# An antibody Fv against a Sphingobacterium lipocalin-like protein

A proline juts from the proline-rich loop that distinguishes this site on a lipocalin-like protein from Sphingobacterium. Glutamates precede the loop, lysines follow it, and neighbouring strands offer a mix of polar and hydrophobic side chains. All structures here are computed, and every binding outcome is a prediction drawn from them rather than a measurement.

Target sequence: MKKTIFNLFVLILTFSMVGCKKDQISDKPISERILGKWTFVSQATETLEPPNPPKVKTKPGETGDYIDFRQDGIIYYVINSSDERQDDYKLNGAEIDIDGGTYTIIELTETSFIMRSIEQEDDITYTTTITLRK

Starting Fv: VH: EVQLVESGGGLVKPGGSLRLSCAASGFLFSFIWMSWVRQTPEKRLEWVATIGSSGDNIYFPDSVQGRFTISRDNAKNSLYLQMNSLRAEDTAVYYCARGIFGIFPDGRDSWGQGTTVTVSS VL: DIVMTQTPLSLSVTPGQPASISCKSSQSLLDRYGDNELNWYLQKPGQSPQLLIYLASDRASGVPDRFSGSGSGTDFTLKISRVEAEDVGVYYCLQLLQLPITFGGGTKVEIK

In silico complex, binder last:
Amino acid sequence: MKKTIFNLFVLILTFSMVGCKKDQISDKPISERILGKWTFVSQATETLEPPNPPKVKTKPGETGDYIDFRQDGIIYYVINSSDERQDDYKLNGAEIDIDGGTYTIIELTETSFIMRSIEQEDDITYTTTITLRK
Amino acid sequence: EVQLVESGGGLVKPGGSLRLSCAASGFLFSFIWMSWVRQTPEKRLEWVATIGSSGDNIYFPDSVQGRFTISRDNAKNSLYLQMNSLRAEDTAVYYCARGIFGIFPDGRDSWGQGTTVTVSS
Amino acid sequence: DIVMTQTPLSLSVTPGQPASISCKSSQSLLDRYGDNELNWYLQKPGQSPQLLIYLASDRASGVPDRFSGSGSGTDFTLKISRVEAEDVGVYYCLQLLQLPITFGGGTKVEIK
Repeated sequence: MKKTIFNLFVLILTFSMVGCKKDQISDKPISERILGKWTFVSQATETLEPPNPPKVKTKPGETGDYIDFRQDGIIYYVINSSDERQDDYKLNGAEIDIDGGTYTIIELTETSFIMRSIEQEDDITYTTTITLRK
Repeated sequence: EVQLVESGGGLVKPGGSLRLSCAASGFLFSFIWMSWVRQTPEKRLEWVATIGSSGDNIYFPDSVQGRFTISRDNAKNSLYLQMNSLRAEDTAVYYCARGIFGIFPDGRDSWGQGTTVTVSS
Repeated sequence: DIVMTQTPLSLSVTPGQPASISCKSSQSLLDRYGDNELNWYLQKPGQSPQLLIYLASDRASGVPDRFSGSGSGTDFTLKISRVEAEDVGVYYCLQLLQLPITFGGGTKVEIK
């Protein structure tokens, strides 16, 4: 039940402008920008089952928790102060598949990496948001 | 730094209207559920409205249903409360809040400093 | 609507002594996942409310460990193990199990 099959559709509108110059277009591809060791800040799980109020649980990261995205398609991670574990990941555009779950990259800057998974089962929507920071 | 700044409060006669605004900064506003909560002169806290991150999933208590409208403009990081058919019992300090419902990327709630609405003849 | 009742209405405490605040709900706040949907807030003088405790017993980020929440179902308690001057204000509980979400009437804590 926790697997996510929904994608957030990112509409990329390429036109006009605020920034007049092209230095913002020289950004590295997403596959390079996600690499490295990101501090695990939190996991938020939202359950929406109308007419009930939304339910939100936020699990903050513990000191030393991280997700390290390596170039070979493997993440190494410590969450909840566990032993280090690893899983395969696959990047396709703004989507990341990790161990059968699909996440959409919602924000990716030099210091902030937020990804979100949305799963719907019958009338219940489960939204998982993982917040990472460098 | 997370900031929520309310504005638009004032003195209004019964039956009148006001529109409150909340300017948000320091967090990813477009991913966060937002709420309005008010505090009466007797210091009671009352939930007033909640809106989902995309502007859908809107909730009100019966006391304001049909009179108040909540909206947001994610491009401007702004939350609004349109209050119509105001009554004396709507007199309160109105707070804009994140973290009542919705997702907290940084694990914290935040309330603004409030804006005062006084409904009096 | 779920009615939230706080006792006492006010509490005068010697600095360094413990304080205890009760919050009772007219219905169980235990949800289908086994969580008690009950938050505690503190409003210090001249400030807006701030979250102290969520899910009855979990401390919000940055909240000192002298604050603890306990209870289940309909009976909940906030304890301050050693009251300090900065703990003065009005404490509110909030239920999030059922719409409309509802606050308790508040408990004023002051130093004597």

Binder residues are marked HC (heavy chain) or LC (light chain), and unmarked residues belong to the target. Numbering is sequential along each chain. Each variant is compared with the parent sequence, the best design up to that point.

In the starting model, LC Leu99 rests on Pro53, HC Phe101 on Pro53 and Pro54, and HC Phe31 on Ile106. HC Trp33 hydrogen-bonds to Glu46 and lies against it, Leu48 and Pro54. LC Arg32 forms a salt bridge with Glu49 and LC Asp35 with Lys57, while LC Glu37 lies along Lys55.

## The CDR1 loops

Tyrosine in place of LC Asp31, in CDR1, is predicted to be unfavorable for binding. The aspartate only grazes Lys55, and with tyrosine the complex cannot be modelled with confidence. A small acid plausibly suits the neighbourhood of a lysine better than a bulky neutral ring, even when direct contact is slight.

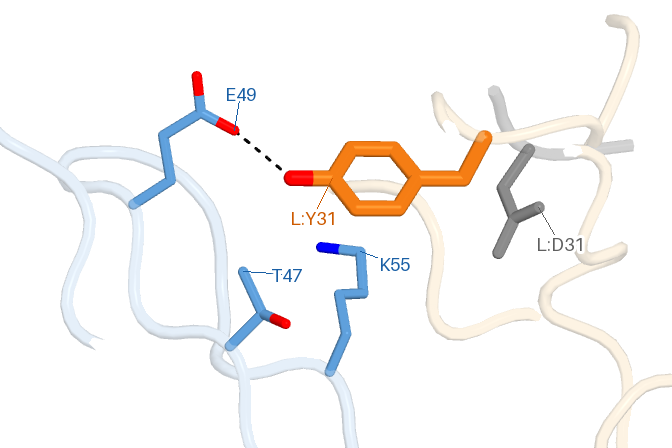
Tyrosine in place of LC Asp31 near Thr47, Glu49 and Lys55, with the old side chain gray, the new one orange and target residues blue. Here and below, any dashes link polar atoms that lie close in one sampled model; some don't hold up in repeat predictions, and the text doesn't count them.

Following the introduction of threonine in place of HC Leu28, also a CDR1 residue, the complex shows essentially unchanged predicted binding. Leucine brushes Glu107 and Ile114, whereas threonine makes no consistent contact and the binder shifts. In this parent there seems to be little packing to lose. The mutation is not kept.

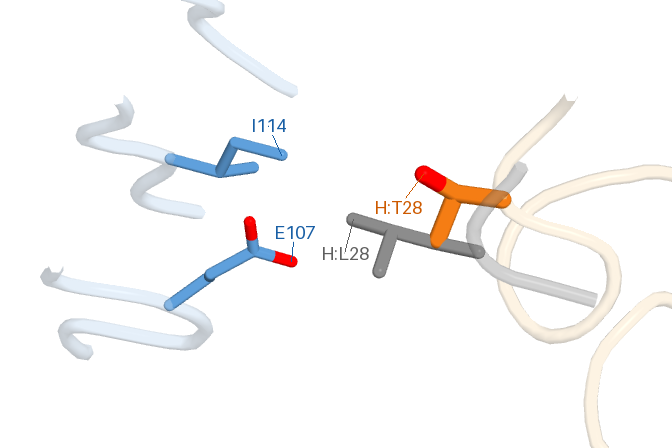
Threonine in place of HC Leu28, with the target's Glu107 and Ile114.

For tyrosine in place of LC Arg32, predicted binding to the target is lower. Arginine reaches from CDR1 to pair with Glu49, and the tyrosine variant has no reliable placement on the target. Tyrosine can donate a hydrogen bond but has no positive charge, which may be what this glutamate requires.

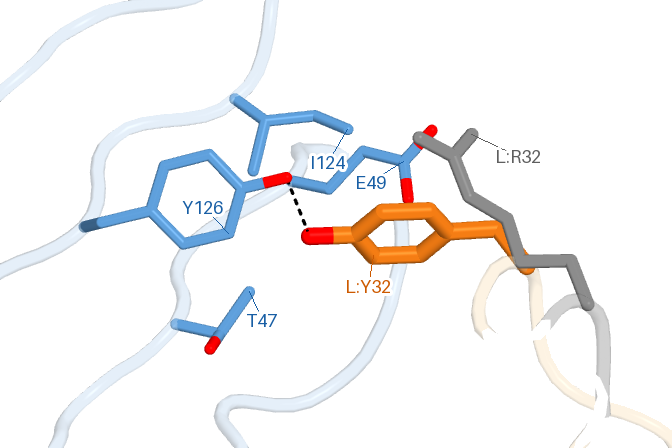
Tyrosine in place of LC Arg32, with Thr47, Glu49, Ile124 and Tyr126.

## Around the proline-rich loop

Once isoleucine is put in place of LC Leu96, in CDR3, the modelled interaction is about as strong as the parent's. Leucine just reaches Pro53, and isoleucine, in a shifted complex, lightly touches Pro53 and Lys55. Neither isomer packs closely, which may explain the indifference to branching. Leucine stays.

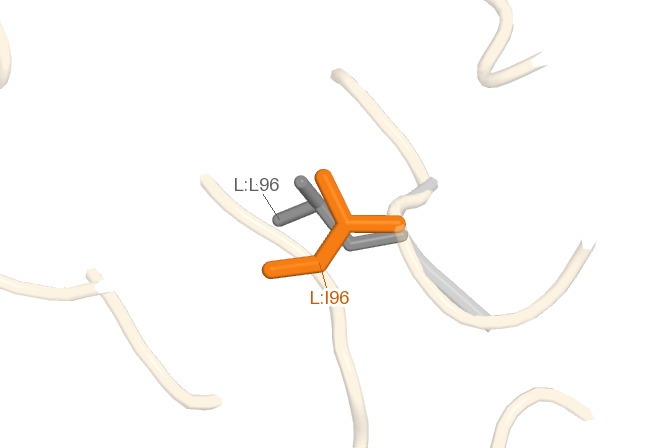
Isoleucine in place of LC Leu96, with the old binder laid onto the new pose and no target residue close enough to draw.

Introducing leucine in place of LC Arg32 lowers the binder's predicted affinity. Leucine cannot make the salt bridge to Glu49, and again the model settles on no dependable arrangement. An aromatic and an aliphatic replacement both fall short, pointing to the charge they both remove.

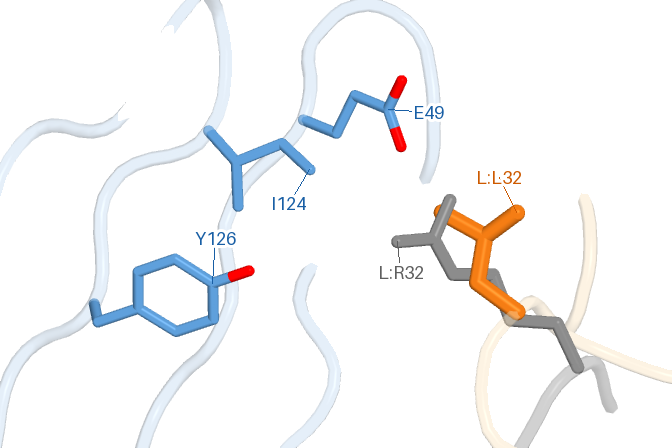
Leucine in place of LC Arg32, with Glu49, Ile124 and Tyr126.

Glycine in place of HC Trp33, in CDR1, has an unfavorable computed effect on binding. The indole hydrogen-bonds to Glu46 and covers Glu46, Leu48 and Pro54, while the glycine variant cannot be docked with confidence. Removing the side chain takes away polar and nonpolar contacts together and loosens the backbone, so any of these could contribute.

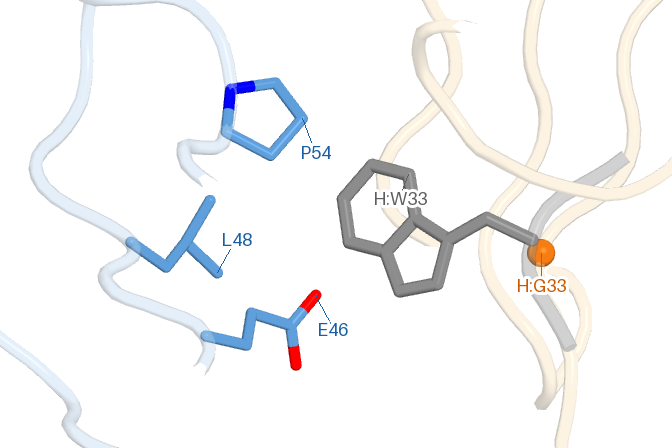
Glycine in place of HC Trp33, with the variant laid onto the earlier design's pose beside Glu46, Leu48 and Pro54.

With isoleucine in place of LC Leu99, in CDR3, the complex shows improved predicted binding. Both isomers sit against Pro53, and elsewhere HC Trp33 loses its packing on Leu48. These contacts do not account for the gain. This variant becomes the parent sequence.

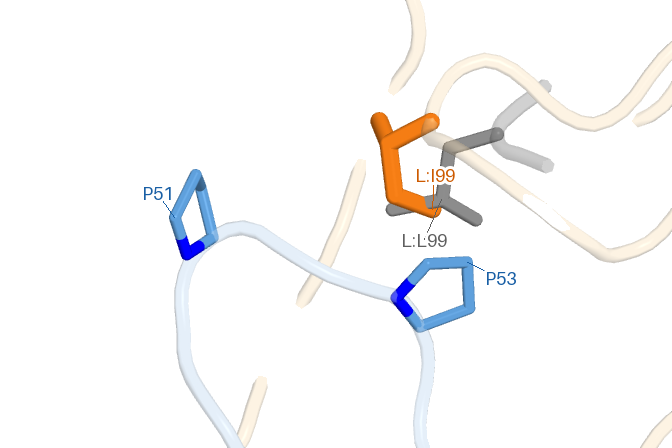
Isoleucine in place of LC Leu99, with Pro51 and Pro53.

For tryptophan in place of LC Ile99, predicted binding is higher. Where isoleucine packs only against Pro53, the indole spreads over Asn52, Pro53 and Pro54 and hydrogen-bonds to the backbone of Pro51. The binder shifts: HC Trp33 regains Leu48, while HC Tyr59 leaves Pro54 and HC Pro105 leaves Thr58. Proline rings stack well against aromatic faces, and the indole NH can serve a backbone carbonyl, so tryptophan probably complements this loop in both ways. The mutation is carried forward.

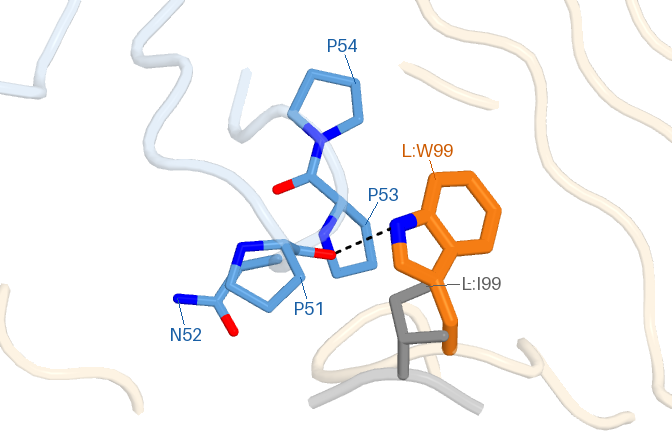
Tryptophan in place of LC Ile99, with Pro51, Asn52, Pro53 and Pro54.

## The HC loops and the target's strands

Once glutamate is put in place of HC Pro105, in CDR3, the predicted interaction is strengthened. Proline lies against Thr131, yet glutamate has no persistent partner on the target. The contacts leave this result unexplained, although releasing proline's backbone constraint might help the loop settle. Glutamate joins LC Trp99 in the parent sequence.

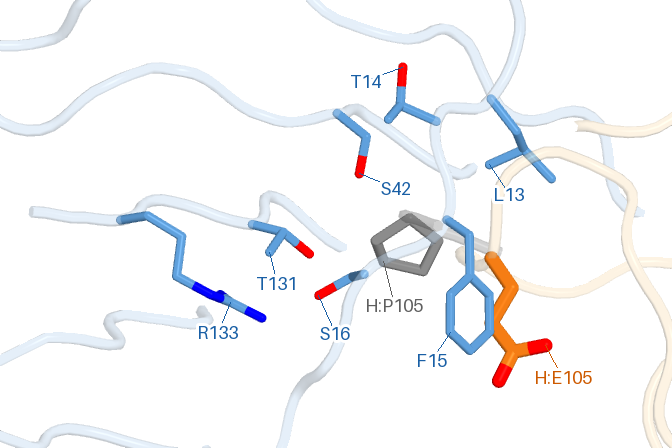
Glutamate in place of HC Pro105, with target residues including Ser42, Thr131 and Arg133.

Introducing lysine in place of HC Ser53, in CDR2, lowers the expected affinity. Serine has no regular contact, whereas lysine forms a salt bridge with Glu46. HC Trp33 also gains packing on Glu46, but HC Leu28 loses its hold on Ile106 and Glu107. The new ion pair apparently does not make up for that loss and the cost of stripping water from a charged group.

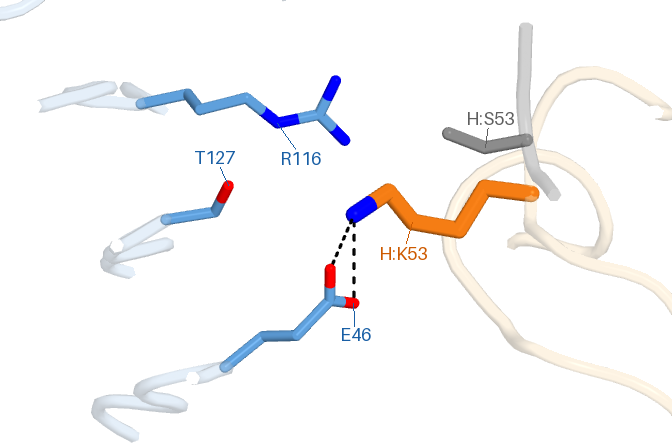
Lysine in place of HC Ser53, with Glu46, Arg116 and Thr127.

Threonine in place of HC Leu28, now made in the current parent, is predicted to be unfavorable for binding. Leucine here packs against Ile106 and Glu107, and the shorter threonine only skims Glu107. HC Phe31 picks up Ile114 and HC Trp33 packs on Glu46, without restoring the result. The same mutation is neutral in the starting design, probably because leucine is barely engaged there. A residue's value can change as the interface around it does.

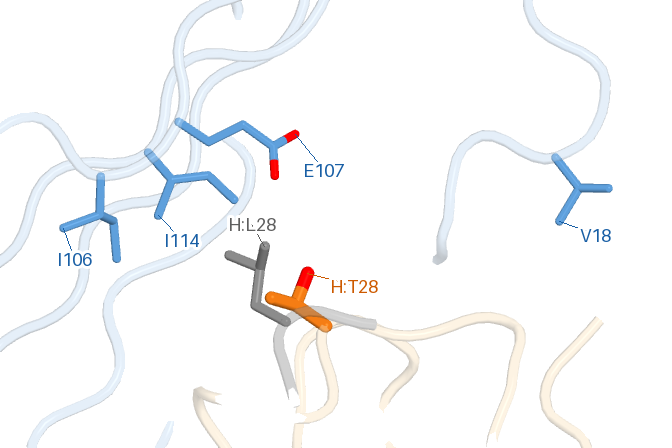
Threonine in place of HC Leu28, with Val18, Ile106, Glu107 and Ile114.

## LC CDR1 and HC CDR1, across the site

Following the introduction of leucine in place of LC Asp35, the complex shows severely impaired predicted binding. In this parent the aspartate lies against Lys55 and forms salt bridges with both Lys55 and Lys57. Leucine keeps only a glancing contact with Lys55. The binder moves, taking LC Tyr33 off Thr47 and HC Leu28 from Ile106 and Glu107 to Thr131, while HC Phe31 gains Ile114 and Thr129. Such distant changes suggest that the aspartate helps set the position of the whole Fv.

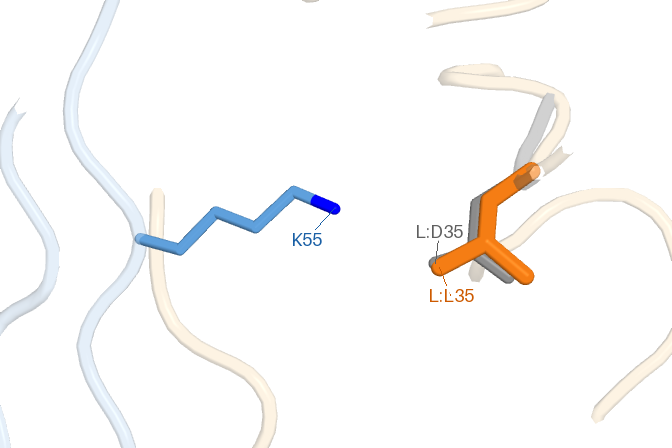
Leucine in place of LC Asp35 beside Lys55, with the old binder laid onto the new pose.

For arginine in place of LC Tyr33, computed binding is lower. The ring's packing on Thr47 gives way to a salt bridge with Glu49. That glutamate is already the partner of LC Arg32 in the parent, so a neighbouring positive charge may add too little to repay the lost aromatic contact.

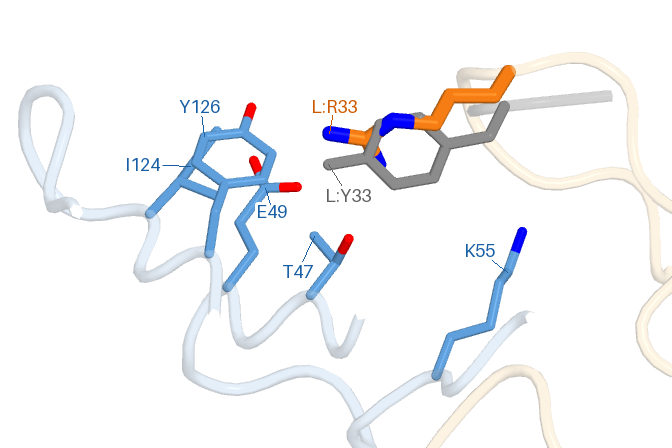
Arginine in place of LC Tyr33, with Thr47, Glu49, Lys55, Ile124 and Tyr126.

Once isoleucine is put in place of HC Phe27, the modelled interaction is undermined. Neither residue touches the target consistently, but the adjacent HC Leu28 loses Glu107 while HC Trp33 gains packing on Glu46. The effect is probably indirect, with phenylalanine supporting the shape of CDR1.

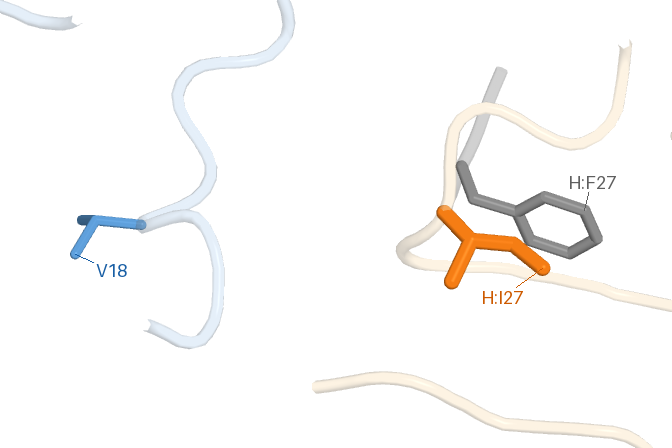
Isoleucine in place of HC Phe27, with the target's Val18.

Introducing glutamine in place of LC Asp35 sharply lowers predicted affinity. The salt bridges to Lys55 and Lys57 are reduced to faint contacts. The binder shifts much as it does with leucine: LC Tyr33 leaves Thr47, HC Leu28 trades Ile106 and Glu107 for Thr131, and HC Phe31 gains Ile114. HC Trp33 also packs on Glu46. Since a polar amide fares as poorly as a hydrocarbon, negative charge is the likely requirement.

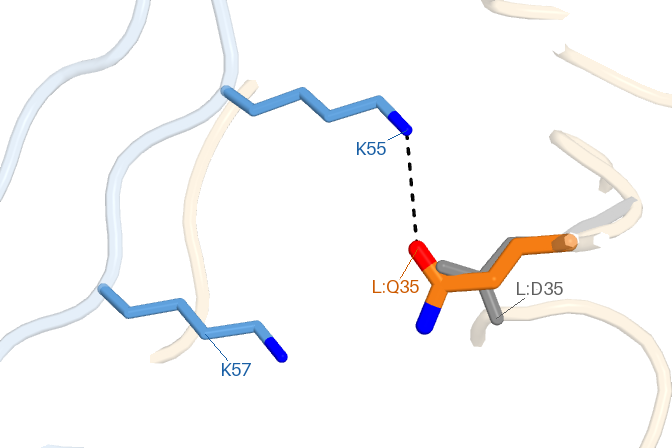
Glutamine in place of LC Asp35 beside Lys55 and Lys57, with the old binder laid onto the new pose.

Tyrosine in place of HC Leu28 has an unfavorable predicted effect on binding. The complex shifts, and the ring keeps leucine's packing on Glu107 but not on Ile106. Both threonine and tyrosine lose Ile106 in this parent, suggesting that a medium-sized aliphatic side chain fits better than a smaller or larger hydroxyl-bearing one.

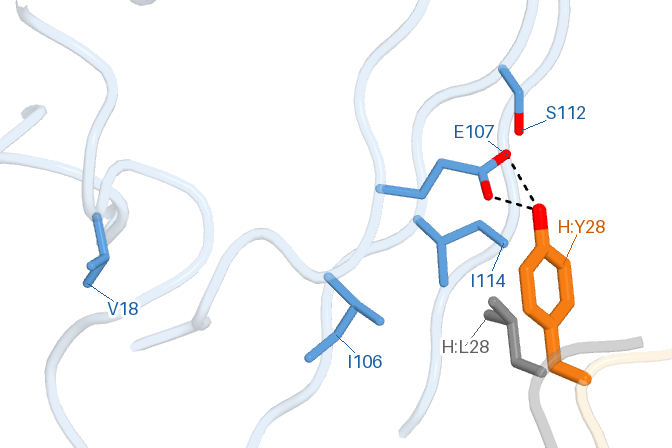
Tyrosine in place of HC Leu28, with Val18, Ile106, Glu107, Ser112 and Ile114.

## The whole interface

The best design carries tryptophan in place of LC Leu99 and glutamate in place of HC Pro105. It is predicted to bind far better than the starting Fv, and its interface is modelled with moderate confidence.

Final Fv: VH: EVQLVESGGGLVKPGGSLRLSCAASGFLFSFIWMSWVRQTPEKRLEWVATIGSSGDNIYFPDSVQGRFTISRDNAKNSLYLQMNSLRAEDTAVYYCARGIFGIFEDGRDSWGQGTTVTVSS VL: DIVMTQTPLSLSVTPGQPASISCKSSQSLLDRYGDNELNWYLQKPGQSPQLLIYLASDRASGVPDRFSGSGSGTDFTLKISRVEAEDVGVYYCLQLLQWPITFGGGTKVEIK

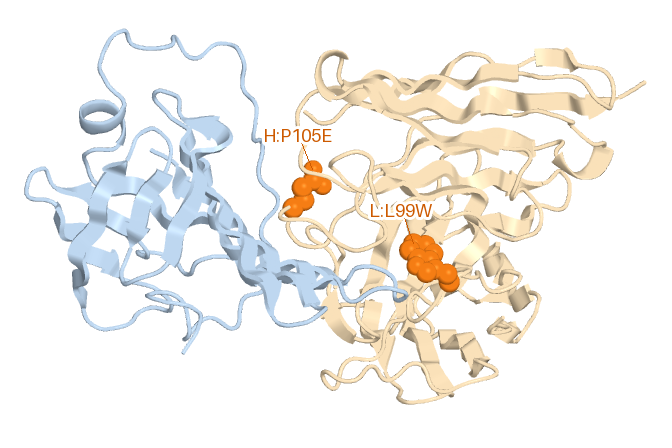
The final complex, with the target pale blue, the binder pale orange and the side chains that differ from the start as orange spheres.

The predictions favor aromatic cover for the proline-rich loop. LC Trp99 spans Asn52 to Pro54 and hydrogen-bonds to the Pro51 backbone, HC Phe101 lies on Pro53 and Pro54, and HC Trp33 packs on Leu48 and Pro54 while hydrogen-bonding to Glu46.

On either side of that loop, they favor complementary charge. LC Asp35 pairs with Lys55 and Lys57, LC Asp31 and LC Glu37 also pair with Lys55, and LC Arg32 pairs with Glu49. Neutral replacements at LC Asp35 carry the largest predicted penalties, and those tried at LC Asp31 and LC Arg32 are also disfavored.

On the strands, the models favor leucine at HC position 28 against Ile106 and Glu107, phenylalanine behind it at HC position 27, and tyrosine at LC position 33 on Thr47. Glutamate is preferred to proline at HC position 105, for reasons that remain unclear. Other contacts are present but untested by mutation: HC Phe31 on Ile106 and Arg116, HC Phe104 on Thr129, LC Leu55 on Lys57, and hydrogen bonds from the HC CDR3 backbone to Val56 and Thr58.

The predictions argue against neutralizing the charge pairs, stripping away the HC Trp33 indole, or adding a salt bridge at the expense of existing packing, as happens with lysine at HC position 53 and arginine at LC position 33.